Target, a PAS domain-containing protein from Actinomycetes (possibly one domain of it): MGRFTSPHRTGTRQSISPWIDYAALFSATPSPCLVLDPDLVIVDVNQAYLRATGRTAEDLIGQHILAAFPDNPGDPNADGVQNLRASLHRVLASQKPDSMGLQKYDIPLAGSPGTFEERWWCPINTPVLAPDGRLSWIIHRVEDVTELVRSAVRSGPQTAAGRGCGRR

Starting design, a 69-residue minibinder: MFLEDLYDMYEDGEIDEEEYKRRTREFRAERYSDDETFEEYIERINAELPEYIAQYEARQAARRARRRR

Folding the sequences together gives this model.
């Protein structure tokens, strides 16, 4: 029964399949994601991403991702931007997903202007290709893995959690 | 010229953060014209992709060569 059909089925099937509102699905997913076009400009962002990063859609949409997420100016060793750039270029060149490994990326602490809270992330950048092979988008998904990192440091194991972000 | 060229200029200190942000906005406004649909933009950018990838690869190769010296 099941081919594409609208919400009602005549005595033969289908005439109506469920219409999947993919925009609603993206907005509702609990996994923090944003969408880049092939020029690496942010064209959509879901609520989970906004909550995880403390940003607003108005602030992000339309920005080149490197400009939207600068490194913490208070950390002279920050390299998140350079690593993000390298990962996105690996995706552009290979048209395969790329996991960035563990990325330290401090976020502003609510209620303490100018103060950042240390966070660790496991970003994955995934190309979305049309059937003809054109790159349509890249999905940039992050996962806050700070608690996994803190747990691994306290225990001292080379656990899969740390390696999972950098699996290579 | 690609948007990442502006980032390289900023990283090299040729422009400051305020100018980088301003030029990035101007560049983006130019690439998203009101007369172009998003689908037309995607098609055009994909036509540029081979050159974009090649320029990035050349920059990385040059950086590796300088480090080996």

The site includes a helical patch of the target, with Leu66, Ala67, Arg85, His89 and Leu92. Nearby strands and loops add the acidic pair Asp37 and Asp39, along with Pro38 and the stretch from Arg134 to Trp137. The binder meets this surface with three helices. All structures and effects on binding described here are computed, not measured.

## Trial 1

The mutation is p.Tyr56Arg, in binder helix 3, where the tyrosine rests against target Arg85 and His89. With it, the predicted complex seems more loosely bound. No reliable pose emerges, perhaps because a positive charge replaces an aromatic ring right beside Arg85. The starting design remains the running best.

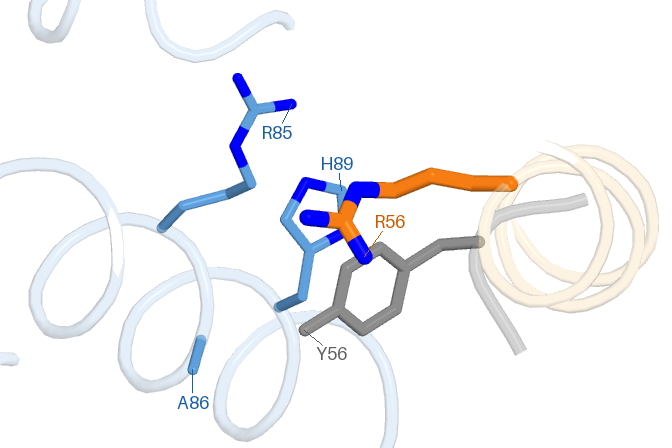
Close-up of p.Tyr56Arg near target Arg85 and His89, with the old side chain gray, the new one orange and target residues blue. Throughout, dashed lines are the polar contacts of just the one model drawn; only those that persist from model to model count as bonds in the text.

## Trial 2

In helix 2, p.Glu17Lys reverses the charge of a residue with no stable target contact. Predicted affinity goes up, and this variant becomes the running best. The lysine finds no lasting partner either, so the contacts do not explain the gain.

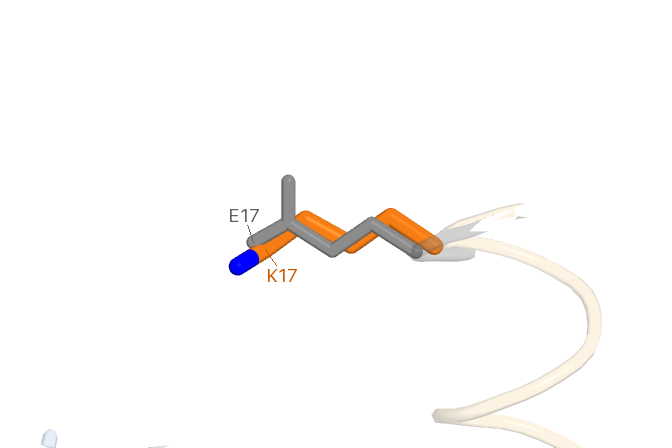
Close-up of p.Glu17Lys, old binder overlaid on the new pose, with no target residue near enough to draw.

## Trial 3

The pair p.Tyr52Phe/p.Tyr56Phe removes the hydroxyls from two helix 3 rings. Tyr52 lies against target His89 and Leu92, and Tyr56 against Arg85 and His89. In the model, the change seems to hurt binding, and it is dropped. Both rings keep their partners, and Phe52 also reaches target Leu40. One or both hydroxyls may suit this partly polar surface.

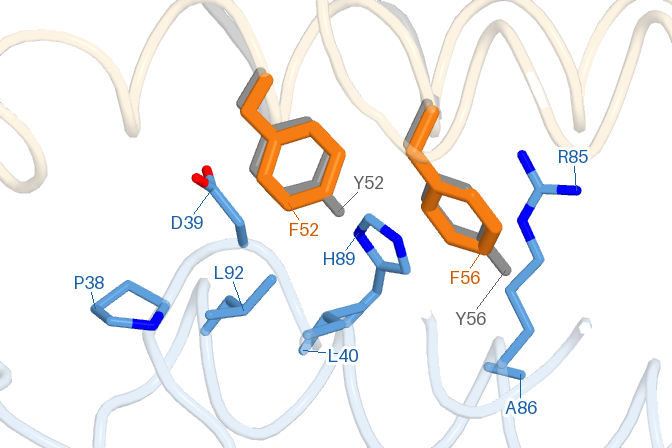
Close-up of p.Tyr52Phe/p.Tyr56Phe with target Leu40, Arg85, His89 and Leu92.

## Trial 4

Also in helix 3 is p.Asn46Glu/p.Leu49Met. Asn46 touches target Arg134 and hydrogen-bonds to the backbone of Leu135, whose residue Leu49 also contacts. Against the running best, the variant is predicted to bind far more weakly and is discarded. It has no dependable pose. Glutamate lacks asparagine's hydrogen-bond donor, which may matter, but methionine could share the blame.

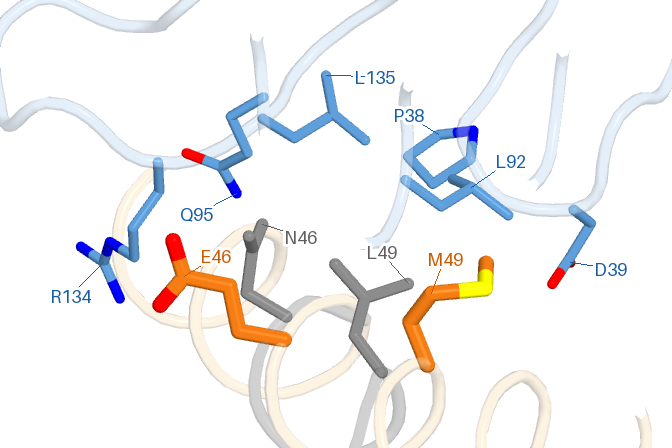
Close-up of p.Asn46Glu/p.Leu49Met, overlaid on the earlier pose, with target Leu92, Arg134 and Leu135.

## Trial 5

This trial combines p.Arg31His/p.Tyr32Arg/p.Glu43Lys. In helix 2, Arg31 forms a salt bridge with target Asp39 and Tyr32 hydrogen-bonds to Asp37. In helix 3, Glu43 pairs with target Arg134. Computed binding drops sharply, so the running best stands. The model cannot place the variant with confidence. Disrupted charge pairing is a plausible cause, especially with lysine now facing arginine, though no mutation is isolated.

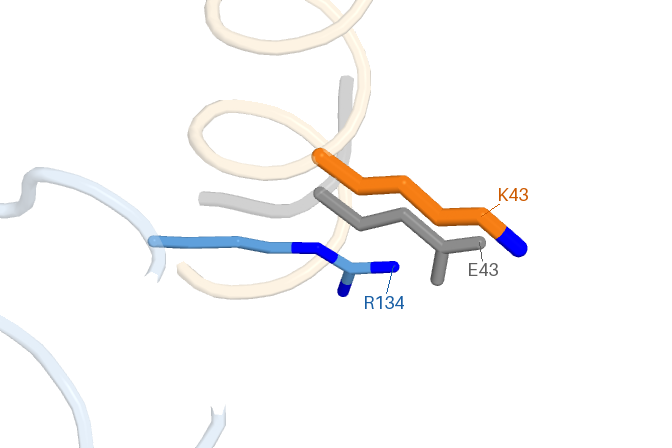
Close-up of p.Glu43Lys with target Arg134.

## Trial 6

The set p.Tyr32Ala/p.Phe38Tyr/p.Ile45Thr spans helices 2 and 3. Tyr32 hydrogen-bonds to target Asp37, Phe38 leans on Trp137, and Ile45 sits against Pro38. In silico, the set should raise affinity, and all three mutations carry forward.

Tyr38 keeps the ring contact and adds hydrogen bonds to target Trp137 and the Ser136 backbone. Thr45 still meets target Pro38, while Ala32 loses contact. Binder Tyr41 gains packing against target Asp37 as binder Arg28 loses its salt bridge there. The new hydroxyl at 38 is an attractive explanation, but it is not tested alone.

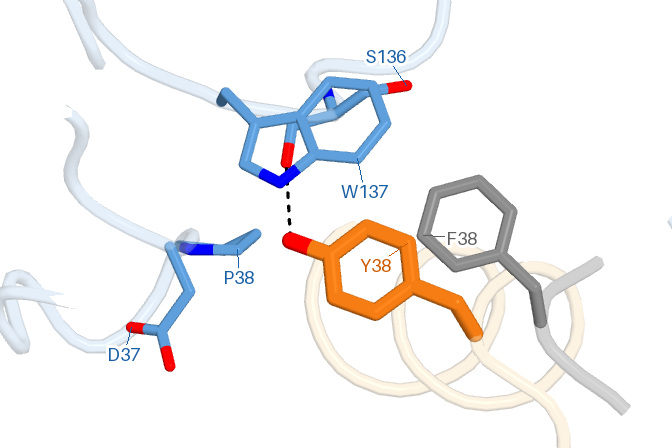
Close-up of p.Phe38Tyr with target Asp37, Ser136 and Trp137.

## Trial 7

In p.Ser33Gly/p.Asp34Pro/p.Asn46Ser, the first two positions lie in a binder loop without steady target contacts. Asn46 nestles against target Arg134 and Leu135 and bonds to the latter's backbone. The modelled complex seems more loosely bound, and the set is dropped.

Ser46 keeps the backbone bond but loses the packing, and the loop residues still make no contact. The pose shifts, rearranging the contacts of helix 1. Either the smaller side chain or the altered loop could be responsible.

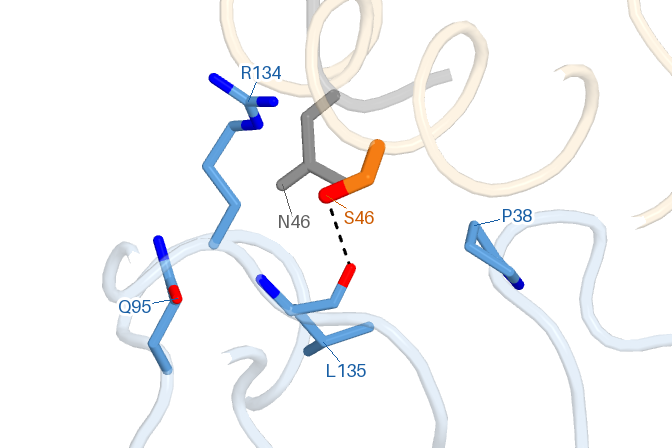
Close-up of p.Asn46Ser with target Pro38, Arg134 and Leu135.

## Trial 8

Here p.Asn46Ser comes alone, again replacing the amide that meets target Arg134 and Leu135. Predicted affinity goes down, so Asn46 stays. Serine only grazes Arg134 and makes no backbone bond this time, although binder Tyr7 gains contact with target Val81. Serine is probably too short to pack and hydrogen-bond at once.

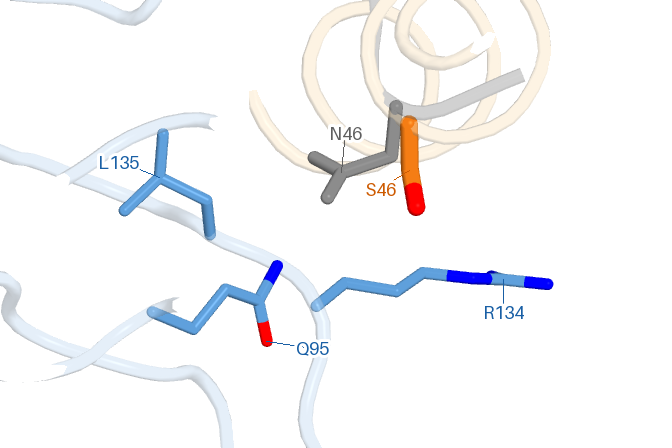
Close-up of p.Asn46Ser with target Gln95, Arg134 and Leu135.

## Trial 9

The mutation p.Tyr20Phe takes the hydroxyl off a helix 2 ring that touches target Ala67. It seems to help predicted binding and joins the running best.

Phe20 contacts both target His64 and Ala67. Binder Tyr7 gains His64 and Tyr10 gains Ala67, while binder Leu3 loses His64 and Glu4 loses His89. Binder Lys17 comes near the like-charged target Arg55. A plain nonpolar ring may settle better here, letting its neighbors repack.

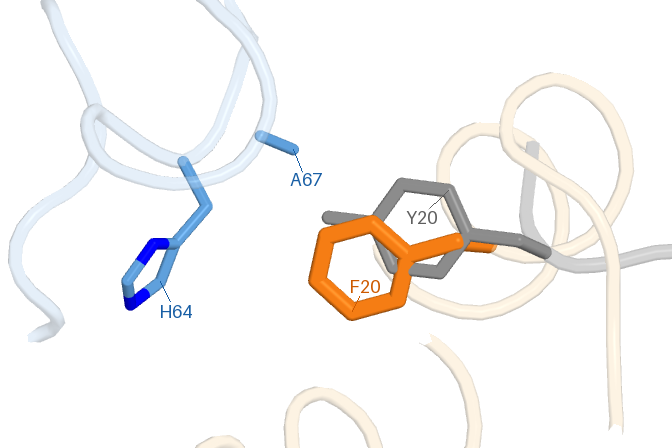
Close-up of p.Tyr20Phe with target His64 and Ala67.

## Trial 10

Helix 3 receives p.Glu39Arg/p.Glu43Arg/p.Ile53Trp. Binder Glu39 has no regular partner, Glu43 touches and salt-bridges target Arg134, and Ile53 fits against target Leu92 and Ala93. Compared with the running best, the variant is expected to bind much more weakly and is set aside. No trustworthy pose results. Repulsion from Arg134 and crowding by the bulky tryptophan are both possible.

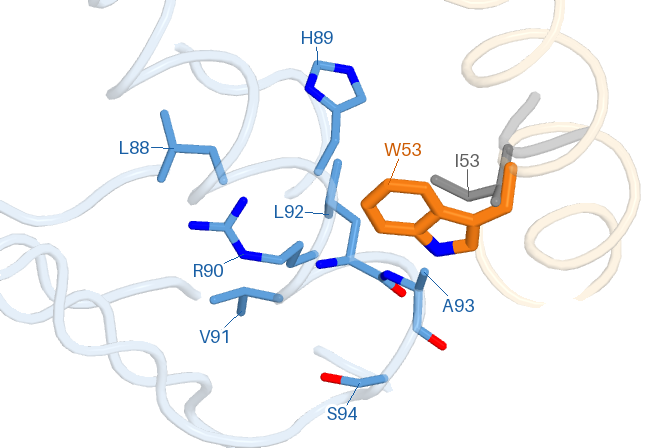
Close-up of p.Ile53Trp, overlaid on the earlier pose, with target His89, Leu92 and Ala93.

## Trial 11

The pair p.Asp8Pro/p.Arg28Glu alters two charged residues. Asp8, in helix 1, pairs with target Arg85. Arg28, in helix 2, now bridges target Asp37 and Asp39 and touches Val41. Modelled binding falls steeply, and neither mutation is kept. The variant's placement is uncertain. Proline removes a charge and tends to break helices, while glutamate would face the acidic pair, so either could suffice.

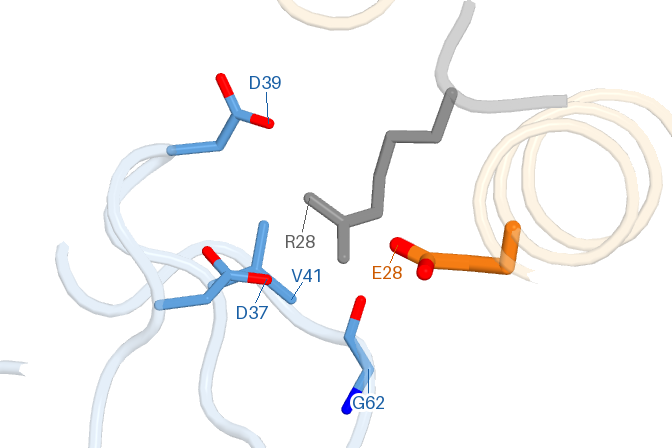
Close-up of p.Arg28Glu, overlaid on the earlier pose, with target Asp37, Asp39 and Val41.

## Trial 12

The set p.Glu4Asp/p.Lys17Glu/p.Leu49Lys touches each helix. Glu4 lies along target Arg85 and salt-bridges it. Lys17 sits near target Arg55 and hydrogen-bonds to the Ala67 backbone, and Leu49 contacts target Leu92. In silico, the set should lower affinity, and the running best is unchanged.

Asp4 keeps the salt bridge without the packing, and Glu17 loses contact. Lys49 still touches target Leu92 and adds hydrogen bonds to its backbone and to Gln95. Elsewhere, binder Leu3 regains target His64, but Arg28 loses its bridge to Asp39 and Asn46 its packing on Leu135. Undoing trial 2 may account for part of the decline.

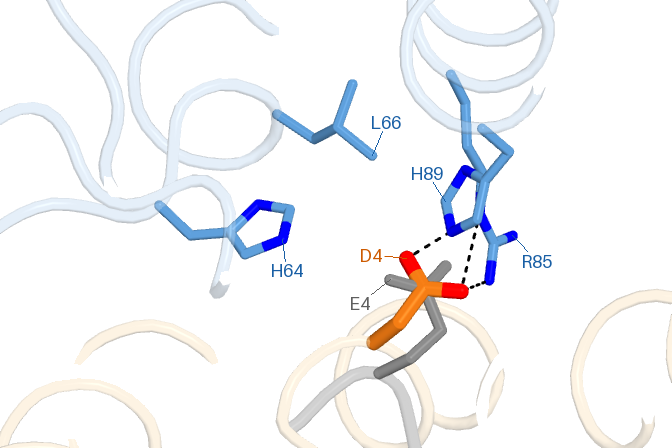
Close-up of p.Glu4Asp with target His64, Arg85 and His89.

## Trial 13

The pair p.Ser33Gly/p.Gln55His changes a loop residue and a helix 3 residue, neither in steady contact with the target. The predicted complex seems more tightly bound, and both mutations enter the running best.

Neither new residue engages the target. Binder Glu4 trades packing on target Arg85 for a backbone hydrogen bond, and Tyr41 gains packing on Asp39. Binder Tyr7 loses target His64, and Glu43 loses its bridge to Arg134. These mixed changes give no clear reason for the gain.

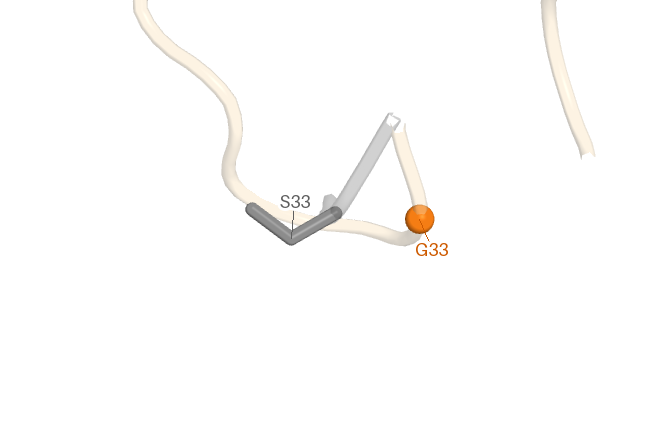
Close-up of p.Ser33Gly, with no target residue near enough to draw.

## Trial 14

The mutation p.Asn46Asp swaps amide for carboxylate at the residue that touches target Arg134 and Leu135 and bonds to the Leu135 backbone. Predicted affinity goes down sharply, and Asn46 is retained. The model finds no convincing pose. Since the shapes nearly match, the lost donor or the added charge is the likely cause, consistent with the glutamate in trial 4.

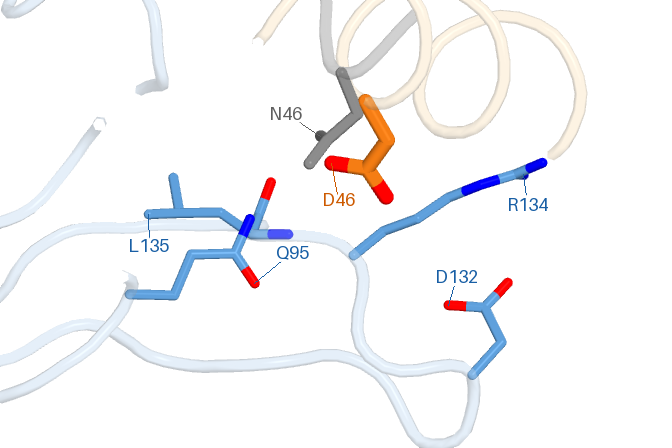
Close-up of p.Asn46Asp, overlaid on the earlier pose, with target Asp132, Arg134 and Leu135.

## Trial 15

In helix 2, p.Arg28Phe replaces the arginine that bridges target Asp37 and Asp39 and touches Val41. It seems to hurt computed binding badly and is discarded. No reliable pose remains. A ring might suit the valine but cannot balance the acids, so this result and trial 11 suggest a need for positive charge.

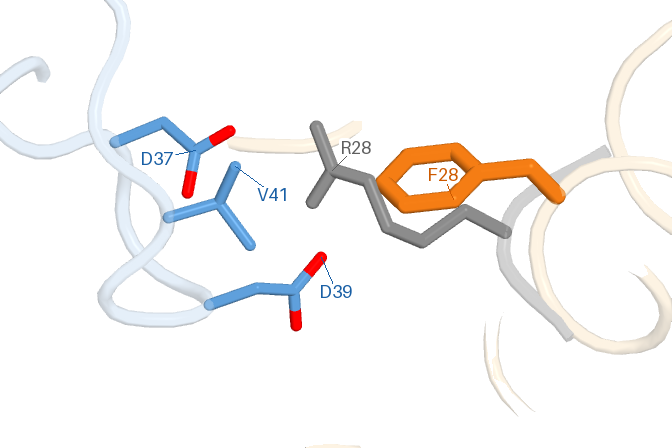
Close-up of p.Arg28Phe, overlaid on the earlier pose, with target Asp37, Asp39 and Val41.

## Trial 16

In helix 1, p.Glu11Tyr replaces a glutamate now paired with target Arg85. The variant is predicted to bind far more weakly than the running best, so Glu11 stays. The model cannot settle on a pose. Although binder Glu4 and Asp8 also engage Arg85, this charge may still be needed, or the ring may not fit.

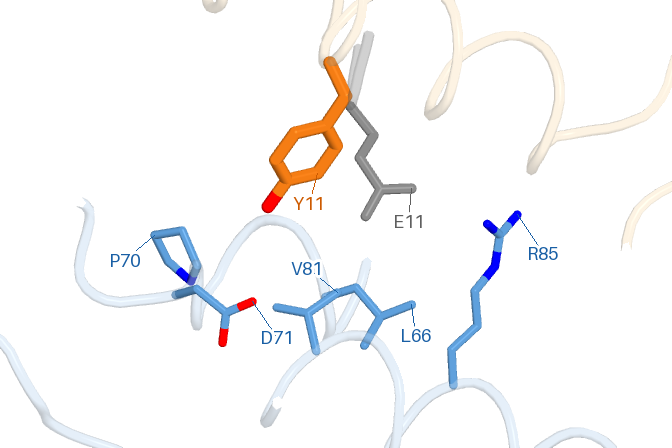
Close-up of p.Glu11Tyr, overlaid on the earlier pose, with target Leu66, Val81 and Arg85.

## Trial 17

The mutation p.Tyr10His changes a helix 1 ring that rests on target Ala67. Modelled binding goes down a long way, and Tyr10 is kept. His10 holds no steady contact, and binder Glu4 loses its backbone hydrogen bond with target Arg85. The smaller, more polar ring probably covers the alanine poorly.

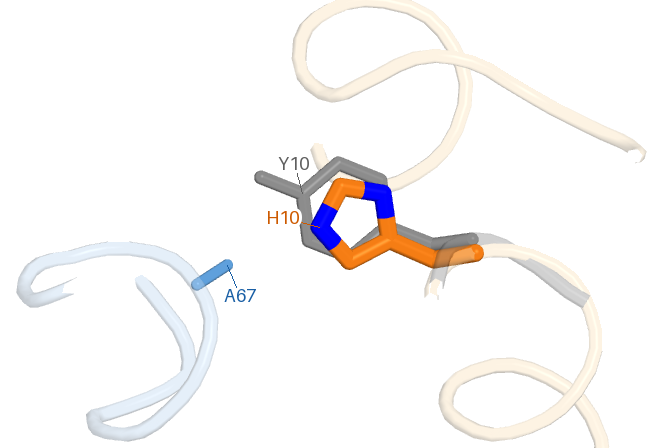
Close-up of p.Tyr10His with target Ala67.

## Trial 18

The pair p.Tyr41Phe/p.Tyr52Ile alters two helix 3 tyrosines. Tyr41 lies across target Asp37, Pro38 and Asp39 and hydrogen-bonds to both aspartates, including the Asp39 backbone. Tyr52 touches and hydrogen-bonds to target His89. In silico, the pair should greatly lower affinity, and it is dropped. No dependable pose emerges. Both replacements lack a hydroxyl, a likely cost, though their effects cannot be separated.

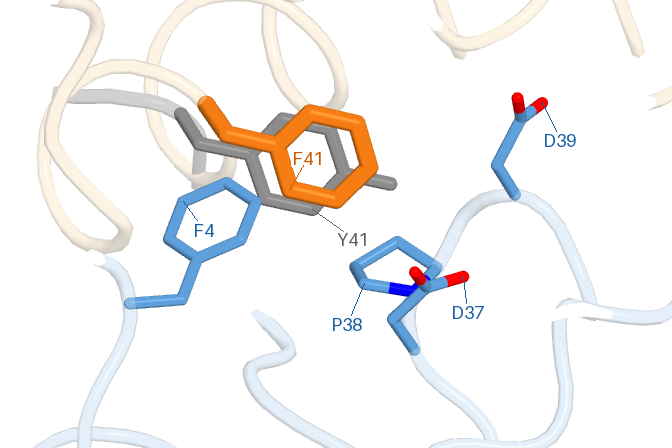
Close-up of p.Tyr41Phe with target Asp37, Pro38 and Asp39.

## The overall best

The design from trial 13 is the overall best, carrying p.Glu17Lys/p.Tyr20Phe/p.Tyr32Ala/p.Ser33Gly/p.Phe38Tyr/p.Ile45Thr/p.Gln55His. It is predicted to bind far better than the start, and its interface is modelled with confidence.

Final sequence: MFLEDLYDMYEDGEIDKEEFKRRTREFRAERAGDDETYEEYIERTNAELPEYIAHYEARQAARRARRRR

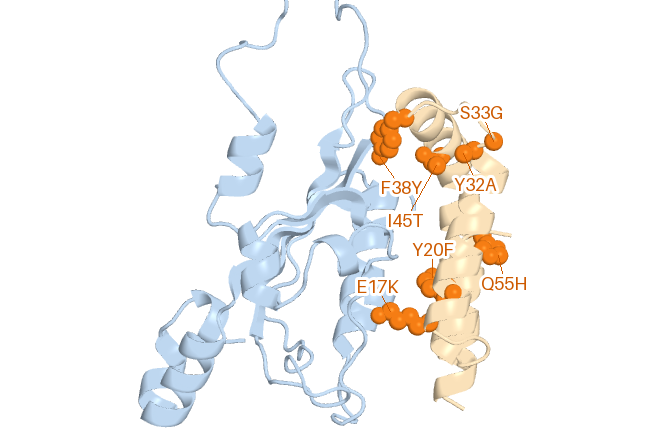
The whole final complex, target pale blue and binder pale orange, with side chains that differ from the start as orange spheres.

## What this target wants

The predictions favor matched charges: acidic binder residues at 4, 8 and 11 around target Arg85, and arginine at 28 facing target Asp37 and Asp39. Single mutations support Glu11 and Arg28 most directly. They also support binder Asn46, whose neutral amide meets the target Leu135 backbone, and the rings of Tyr10 and Phe20 over target Ala67. Binder Lys17 is preferred to glutamate, for less obvious reasons.

Along helix 3, the predictions favor tyrosines: 38 at target Ser136 and Trp137, 41 at the acidic pair, and 52 and 56 at His89. Binder Leu49 and Ile53 supply aliphatic contact with target Leu92. Most of this evidence comes from combined mutations and is less certain.

The predictions argue against arginine at binder position 56, an acid or serine at 46, histidine at 10, and loss of the charge at 11 or 28. They also caution against stripping hydroxyls from the helix 3 tyrosines, even though the ring at 20 fares better without one.